# Successive mutations in a nanobody designed against a YslB-like protein

The starting design was a nanobody (VHH) of 115 residues, set against a largely β-strand surface of a YslB-like protein from Oenococcus. Structures and outcomes here were all computed, and none was measured in a laboratory.

Target sequence: MKKDAFKNLSEIENNQTAFSLALLRDGILNDILSDDANDILYYAGKEVARQFYTKTLNGIQEFFNAAGWGTIEISSQKEDKETWLLSGEVVKIRHLATEDPAFFLEAGFLAQEIQQQTHRSTECSYQTDDKTRVIFTVYID

Starting nanobody: QVQLVESGGGLVQAGGSLRLSCAASGFDVRYHNMYWYRQAPGKEREWVAAISFYGGTTEYADSVKGRFTISRDNAKNTVYLQMNSLKPEDTAVYYCYVIDERSYWGQGTQVTVSA

The two are predicted to dock like this:
């Protein structure tokens, strides 16, 4: 986590949920879990989806909003591949808190939700488009 | 590989019309949300219009609602932006945009609206 990021306390104060997420995920857990953090978060995301099966693509959007993960929308859908775009204030706040925030929790959630809806083996990767947007690619086998 | 090539820009007087085209290759526009953005000199790129891959639902920025229409021709793999009742503030470079595994932008086409 960037040490100078906390100097912007007024922005964090107005977005306490996003700061709490960044402190836990991008700061503390990342430091403690080190090289294992990404895989553990990805698996944890799948477990969240098992507990909160949304059943529909719109349900995924509603869950992201309720969980405070940002605004997500599907941007393309092919037989074996989907793309999803994550945006919103929480994404910006996480980038203020750390240089390269990880989105493996969200990726694991998407993979498991789509696997549950399609009954086909899935996995999900992501790349950061800029400091405000994340592109998830869901691969469906 | 994914490519977007915009065309149809030019100089037009206020109140006039232009039709922009975005010829897509490397993917099928049928399965992707497609977007138009624009960037005026000295300003940030702003969203203008979107058409969804499911049901053809369209959305517009408030500044262009009622004047601009996004559409697509799946057979030609092309997206259009019909711009009517053009105003000087519509002067910008217009970009076609799509997300596959990453963001893809066209080269842009200049639209200039004279008073």
């Amino acid at each position: 986590m960037k040490k100078d990021a906390f100097k912007n306390l007024s922005e964090i104060e107005n977005n306490q949920t996003a700061f709490s997420l960044a402190l836990l995920r991008d700061g503390i857990l990342n430091d403690i879990l080190s090289d294992d953090a990404n895989d553990i978060l990805y698996y944890a995301g799948k477990e969240v989806a098992r507990q909160f099966y949304t059943k529909t693509l719109n349900g995924i959007q509603e869950f992201f909003n309720a969980a405070g993960w940002g605004t997500i929308e599907i941007s393309s859908q092919k037989e074996d591949k989907e793309t999803w775009l994550l945006s919103g204030e929480v994404v910006k706040i996480r980038h203020l808190a750390t240089e390269d925030p990880a989105f493996f929790l969200e990726a694991g959630f998407l993979a498991q939700e789509i696997q549950q809806q399609t009954h086909r083996s899935t996995e999900c990767s992501y790349q950061t488009d800029d400091k405000t947007r994340v592109i998830f690619t869901v691969y469906i086998d | 590989q994914v490519q977007l090539v915009e065309s149809g820009g030019g100089l037009v007087q206020a109140g006039g019309s232009l039709r922009l085209s975005c010829a897509a290759s490397g993917f099928d526009v049928r399965y992707h949300n497609m977007y138009w953005y624009r960037q005026a000199p000295g300003k940030e790129r702003e969203w203008v219009a979107a058409i969804s891959f499911y049901g053809g639902t369209t959305e517009y920025a408030d500044s262009v609602k009622g004047r601009f229409t996004i559409s697509r021709d799946n057979a030609k793999n092309t997206v259009y932006l019909q711009m009517n009742s053009l105003k000087p503030e519509d002067t910008a470079v217009y970009y076609c945009y799509v997300i596959d595994e990453r963001s893809y932008w066209g080269q842009g086409t200049q639209v200039t609206v004279s008073a």

Residues are numbered sequentially along each chain, not by an antibody convention. In CDR1, Y31 and N33 paired backbone to backbone with target Q77 and S75. N33 also lay against S75 and hydrogen-bonded to the backbone of target I74, while H32 rested on target S76. F53, in CDR2, covered the target stretch from I74 to Q77.

In CDR3, I99 nestled against target S75, L85 and I135. Y97 and S103 hydrogen-bonded to target R133 and D129, respectively. D100 formed salt bridges with target K78 and K81, and E101 with K81. Each trial mutated the incumbent, the best design up to that point, and was compared with it.

## Trial 1: F53→P/Y54→I

The prediction for F53→P/Y54→I was a large reduction in binding. F53 had spanned target I74 to Q77, whereas its CDR2 neighbour Y54 only grazed I74. The variant could not be placed reliably on the target. Proline removes the broad aromatic surface and constrains the backbone, making it the likelier cause, although the mutations were not separated.

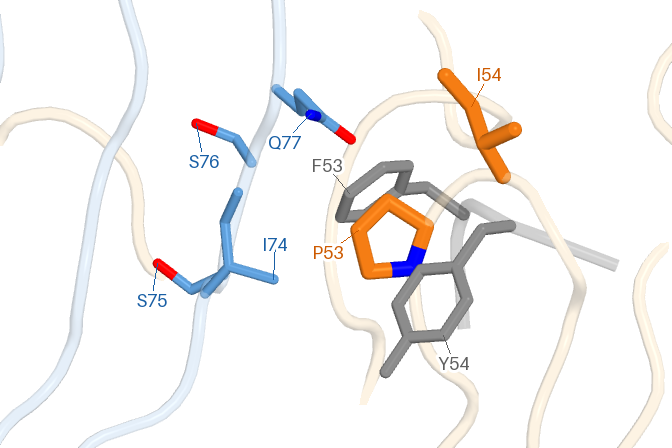
F53→P/Y54→I beside target I74, S75, S76 and Q77, with old side chains in gray, new ones in orange and target residues in blue. Each close-up shows one of several predicted models, with close polar atoms joined by dashes; the description keeps to bonds found in a majority of the models.

## Trial 2: F53→L/Y97→K

Predicted binding placed F53→L/Y97→K below the incumbent, and its position on the target was uncertain. Leucine offers less surface than phenylalanine to the I74–Q77 strand. In CDR3, Y97 had both leaned on target R133 and hydrogen-bonded to it, so lysine may have introduced repulsion between positive charges. Either change could have contributed.

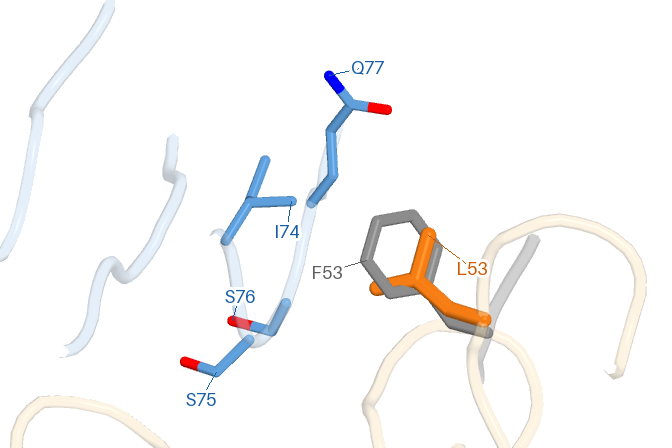
F53→L near target I74, S75, S76 and Q77, with the variant laid onto the earlier design's pose.

## Trial 3: I99→F

The I99→F variant showed greatly reduced predicted binding and no dependable binding geometry. Isoleucine had fitted against target S75, L85 and I135. Because this lone mutation preserved hydrophobicity, the result suggested that shape mattered: the site probably could not accommodate a longer, rigid ring.

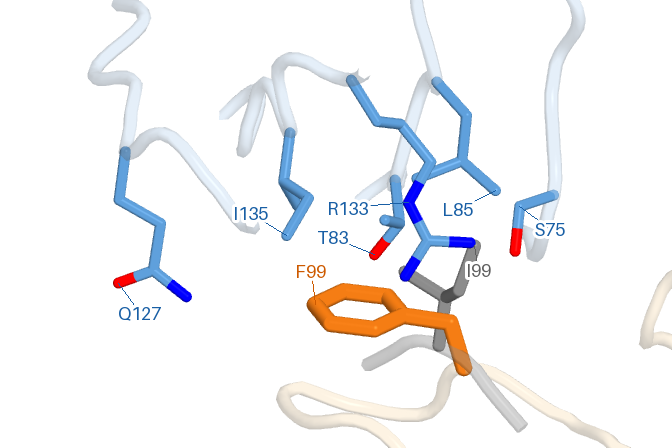
I99→F among target S75, T83, L85, Q127, R133 and I135.

## Trial 4: H32→N/N33→H/S103→I

For predicted binding, H32→N/N33→H/S103→I was highly detrimental. The mutations replaced the ring resting on target S76, the amide bonded to the target I74 backbone, and the CDR3 hydroxyl bonded to target D129. Isoleucine cannot supply that last bond, but with no trustworthy arrangement of the complex, the loss could not be assigned to one position.

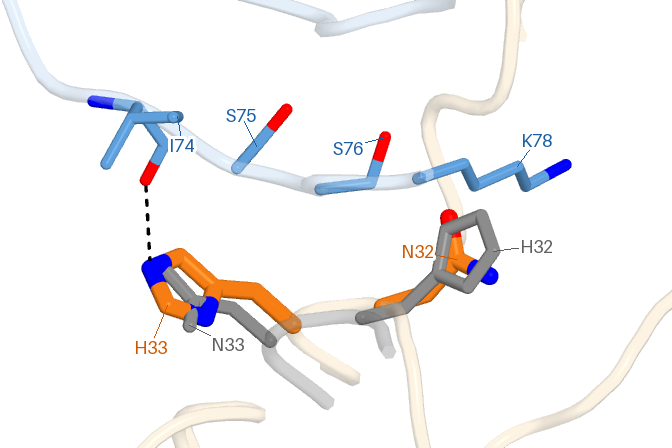
N33→H and H32→N beside target I74, S75, S76 and K78.

## Trial 5: N33→S/E101→K

Once N33→S/E101→K was in the sequence, expected affinity was far lower, and the nanobody found no convincing placement. Serine may have been too short to reach the target I74 backbone. Lysine reversed the charge that had paired with target K81, plausibly turning attraction into repulsion. The starting design remained the incumbent.

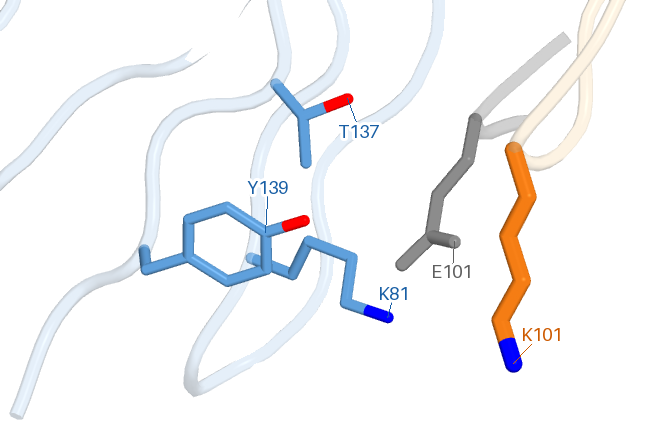
E101→K near target K81, T137 and Y139.

## Trial 6: H32→S

Making H32→S raised predicted binding, and this variant became the incumbent. Serine only brushed target S75 and S76, where histidine had rested on S76, so the benefit probably arose elsewhere. Y54 settled against target L57, and I99 and E101 gained backbone-mediated hydrogen bonds with target S75 and T83, respectively. I99 lost its packing against S75, and D100 its salt bridge with target K81. The interface appeared to have shifted slightly as a whole.

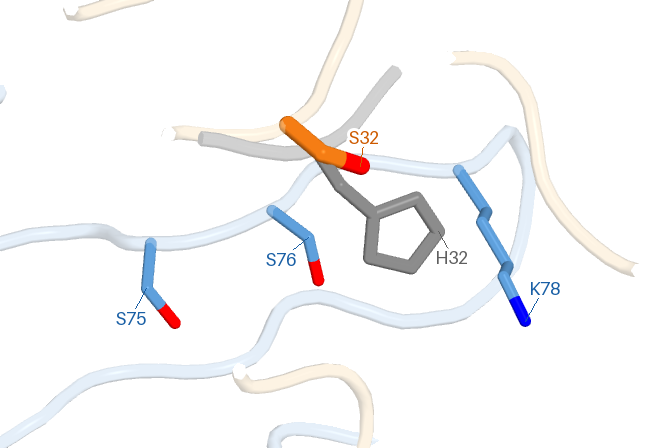
H32→S beside target S75, S76 and K78.

## Trial 7: Y54→Q/R102→E

The prediction for Y54→Q/R102→E was essentially no change in binding, so the incumbent stayed. Glutamine gave up the tyrosine's packing against target L57, only skimming L57 and I74. CDR3 position 102 remained marginal to target Q127 and I135 despite the charge reversal. Both positions appeared peripheral enough to tolerate these polar replacements.

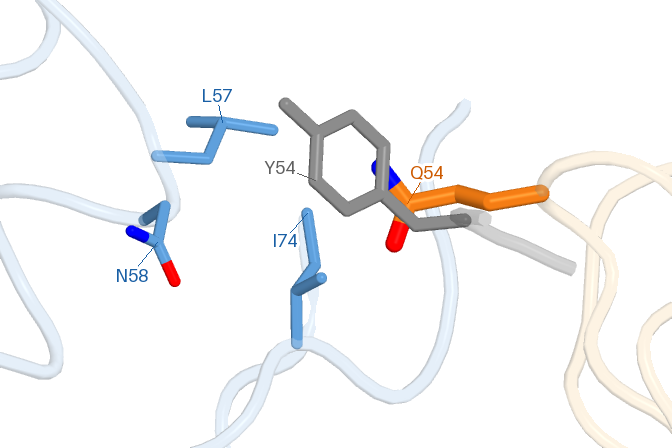
Y54→Q near target L57, N58 and I74.

## Trial 8: N33→D/Y54→Q

Predicted binding placed N33→D/Y54→Q about level with the incumbent, and it was not carried forward. Aspartate retained the backbone pairing and packing with target S75 but, lacking the amide donor, lost the bond to the target I74 backbone. Q54 again drew back from target L57, and binder Y35 lost a hydrogen bond to target E73. These losses did not explain the level outcome.

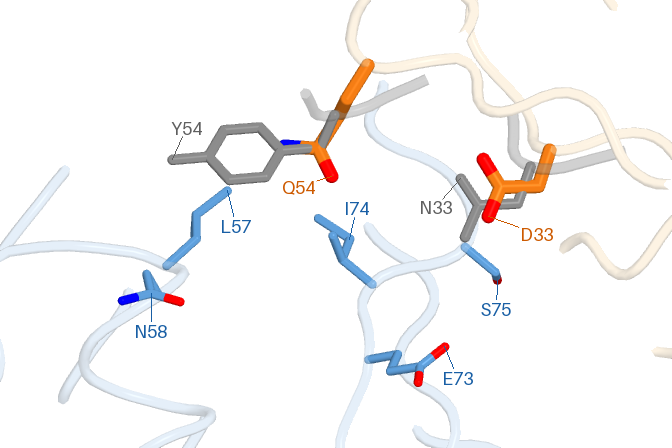
N33→D/Y54→Q near target L57, N58, E73, I74 and S75.

## Trial 9: Y31→L/N33→F/F53→L

The Y31→L/N33→F/F53→L variant showed much weaker predicted binding. Backbone pairing with target Q77 and S75 survived, but F33 could not bond to the target I74 backbone, and L53 reached only I74 of the stretch that phenylalanine had covered. Although S32 moved onto target S76, Y35 and Y54 lost their contacts with target E73 and L57. Backbone pairing alone seemed insufficient to sustain the interface.

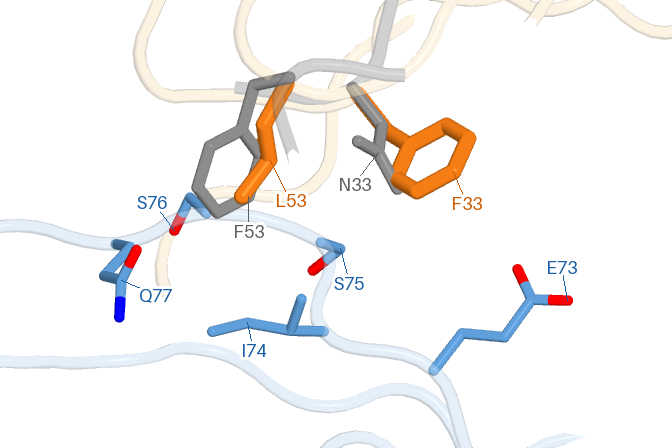
F53→L and N33→F along target E73, I74, S75, S76 and Q77.

## Trial 10: R30→K/N33→D

For modelled binding, R30→K/N33→D was detrimental. CDR1 position 30 made no persistent target contact with either side chain. D33 again forfeited the bond to target I74, while Y35 and Y54 lost their hold on target E73 and L57. The contacts resembled those of trial 8 and did not reveal why this combination fared worse.

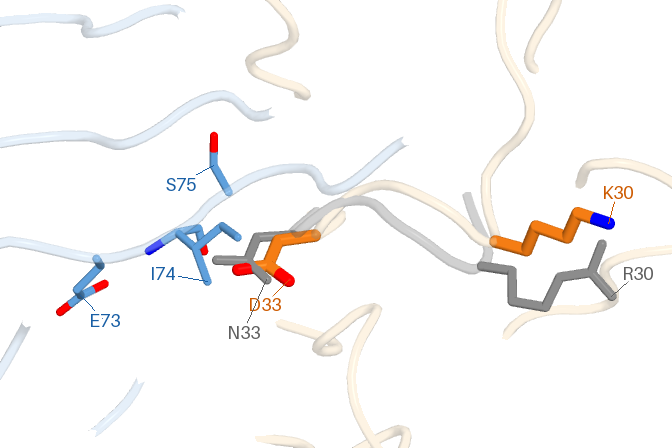
N33→D and R30→K with target E73, I74 and S75.

## Trial 11: R30→K/S32→Y

With R30→K/S32→Y in the sequence, expected affinity was about unchanged, and the incumbent was kept. K30 stayed clear of the target, while Y32 lay against target S76. Y31 gained packing on target K78, and D100 recovered its salt bridge with target K81. These gains may have been offset by the loss of Y54's packing on target L57 and of the hydrogen bonds from Y35 and I99 to target E73 and S75.

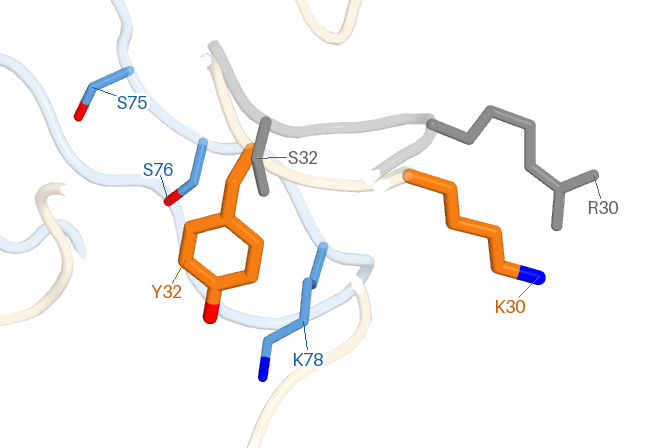
S32→Y and R30→K with target S75, S76 and K78.

## Trial 12: F53→I/Y54→Q/Y97→H

Introducing F53→I/Y54→Q/Y97→H raised predicted binding, and all three mutations entered the incumbent. I53 covered target I74 to S76 but no longer Q77, and Q54 had no lasting target contact. H97 preserved the hydrogen bond to target R133, as an uncharged histidine can by acting as an acceptor. The contacts did not account for the improvement, and no single mutation could be credited.

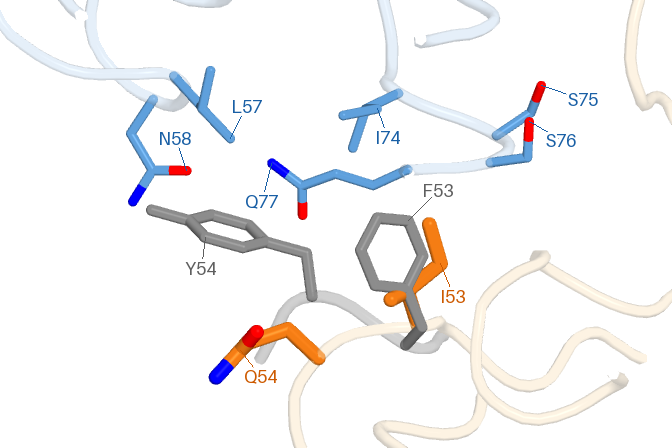
F53→I and Y54→Q near target L57, N58, I74, S75, S76 and Q77.

## Trial 13: S32→Y/I53→F

The prediction for S32→Y/I53→F was enhanced binding, making it the new incumbent. Y32 lay against target S76 and K78, and the restored F53 again reached target Q77. Y31 gained packing on K78, and E101 on target T137. D100 traded its bonds with S76 and K78 for a salt bridge with target K81, while I99 lost its backbone-mediated bond with target S75. Broader aromatic coverage of the strand plausibly helped, although the two mutations acted together.

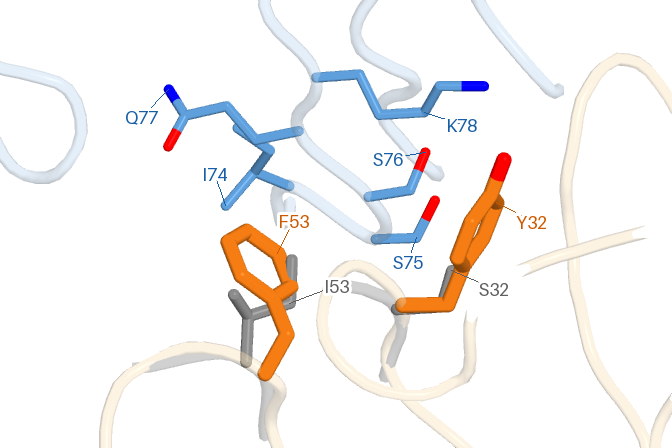
I53→F/S32→Y along target I74, S75, S76, Q77 and K78.

## Trial 14: E101→D/R102→W

Predicted binding placed E101→D/R102→W far below the incumbent. E101 had formed a salt bridge with target K81, rested on T137 and hydrogen-bonded to Y139. Aspartate lost all of these, making only a backbone-mediated bond with target Q127. W102 leaned on Q127, and Y32 lost target K78. The shorter acid may have lacked reach, or the bulky tryptophan may have displaced the loop.

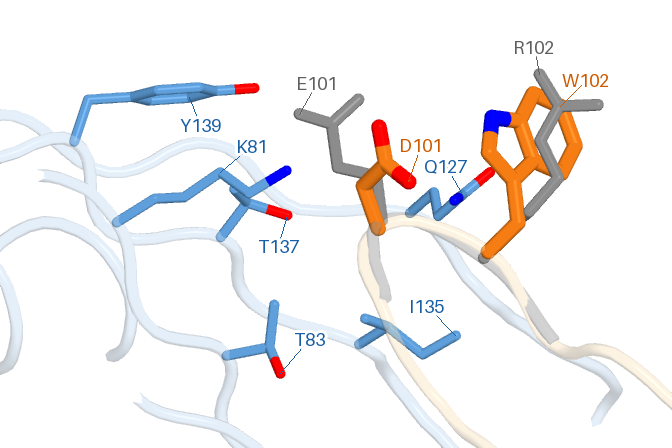
E101→D/R102→W among target K81, T83, Q127, I135, T137 and Y139.

## Trial 15: N33→F

The N33→F variant showed sharply reduced predicted binding. Phenylalanine kept the backbone pairing and packing with target S75 but lost the bond to the target I74 backbone. I99 gained packing on S75, while E101 lost its bond to target Y139. Since aspartate had also lost the I74 bond at less cost, the ring's bulk or nonpolar character probably added to the penalty.

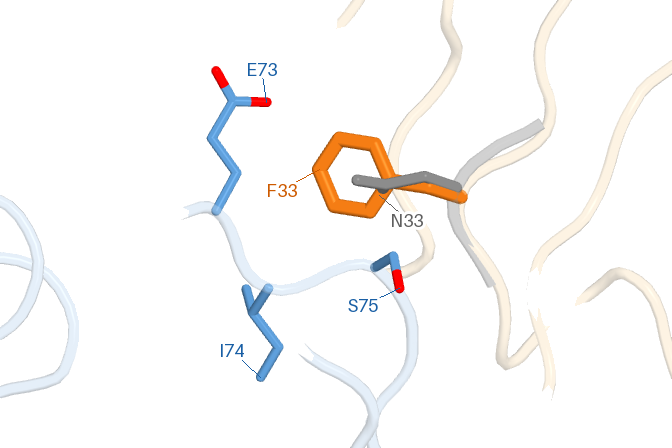
N33→F beside target E73, I74 and S75.

## The resulting design and the target's preferences

The best design overall came from trial 13 and differed from the start by H32→Y/Y54→Q/Y97→H. Its interface was modelled with confidence, and its predicted binding was far better than the starting design's.

Final nanobody: QVQLVESGGGLVQAGGSLRLSCAASGFDVRYYNMYWYRQAPGKEREWVAAISFQGGTTEYADSVKGRFTISRDNAKNTVYLQMNSLKPEDTAVYYCHVIDERSYWGQGTQVTVSA

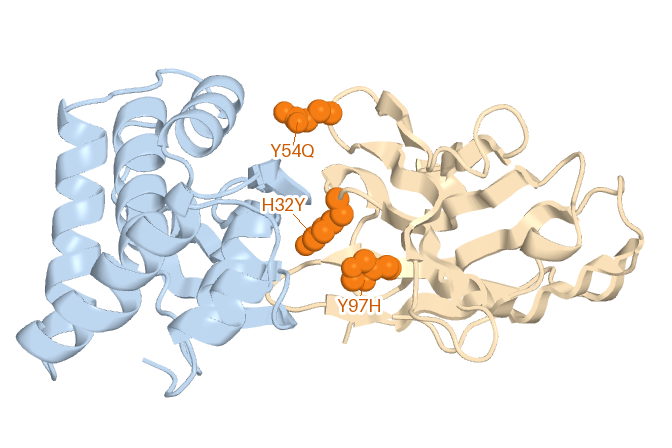
The whole final complex, with the target in pale blue, the binder in pale orange and side chains differing from the start as orange spheres.

Along the target's I74–K78 stretch, the predictions favored backbone pairing through binder positions 31 and 33, with a small polar side chain at 33, preferably asparagine. Aromatic residues at 31, 32 and 53 covered this stretch in the best design, although serine at 32 and isoleucine at 53 also appeared in improved variants. Y35 and framework Y37 added hydrogen bonds to target E73 and R133.

In CDR3, the predictions favored isoleucine at 99 against target L85 and I135, and acids at 100 and 101 facing target K81, with glutamate at 101 also reaching T137 and Y139. Hydrogen-bonding side chains, H97 and S103, suited the region around target R133 and D129. Positions 30, 54 and 102 contributed little direct contact.

The clearest substitutions to avoid were phenylalanine at 33 or 99, each predicted to be very costly alone. Proline or leucine at 53, lysine at 97 or 101, and aspartate at 101 paired with tryptophan at 102 were also disfavored, though only in combinations that left their individual effects unresolved.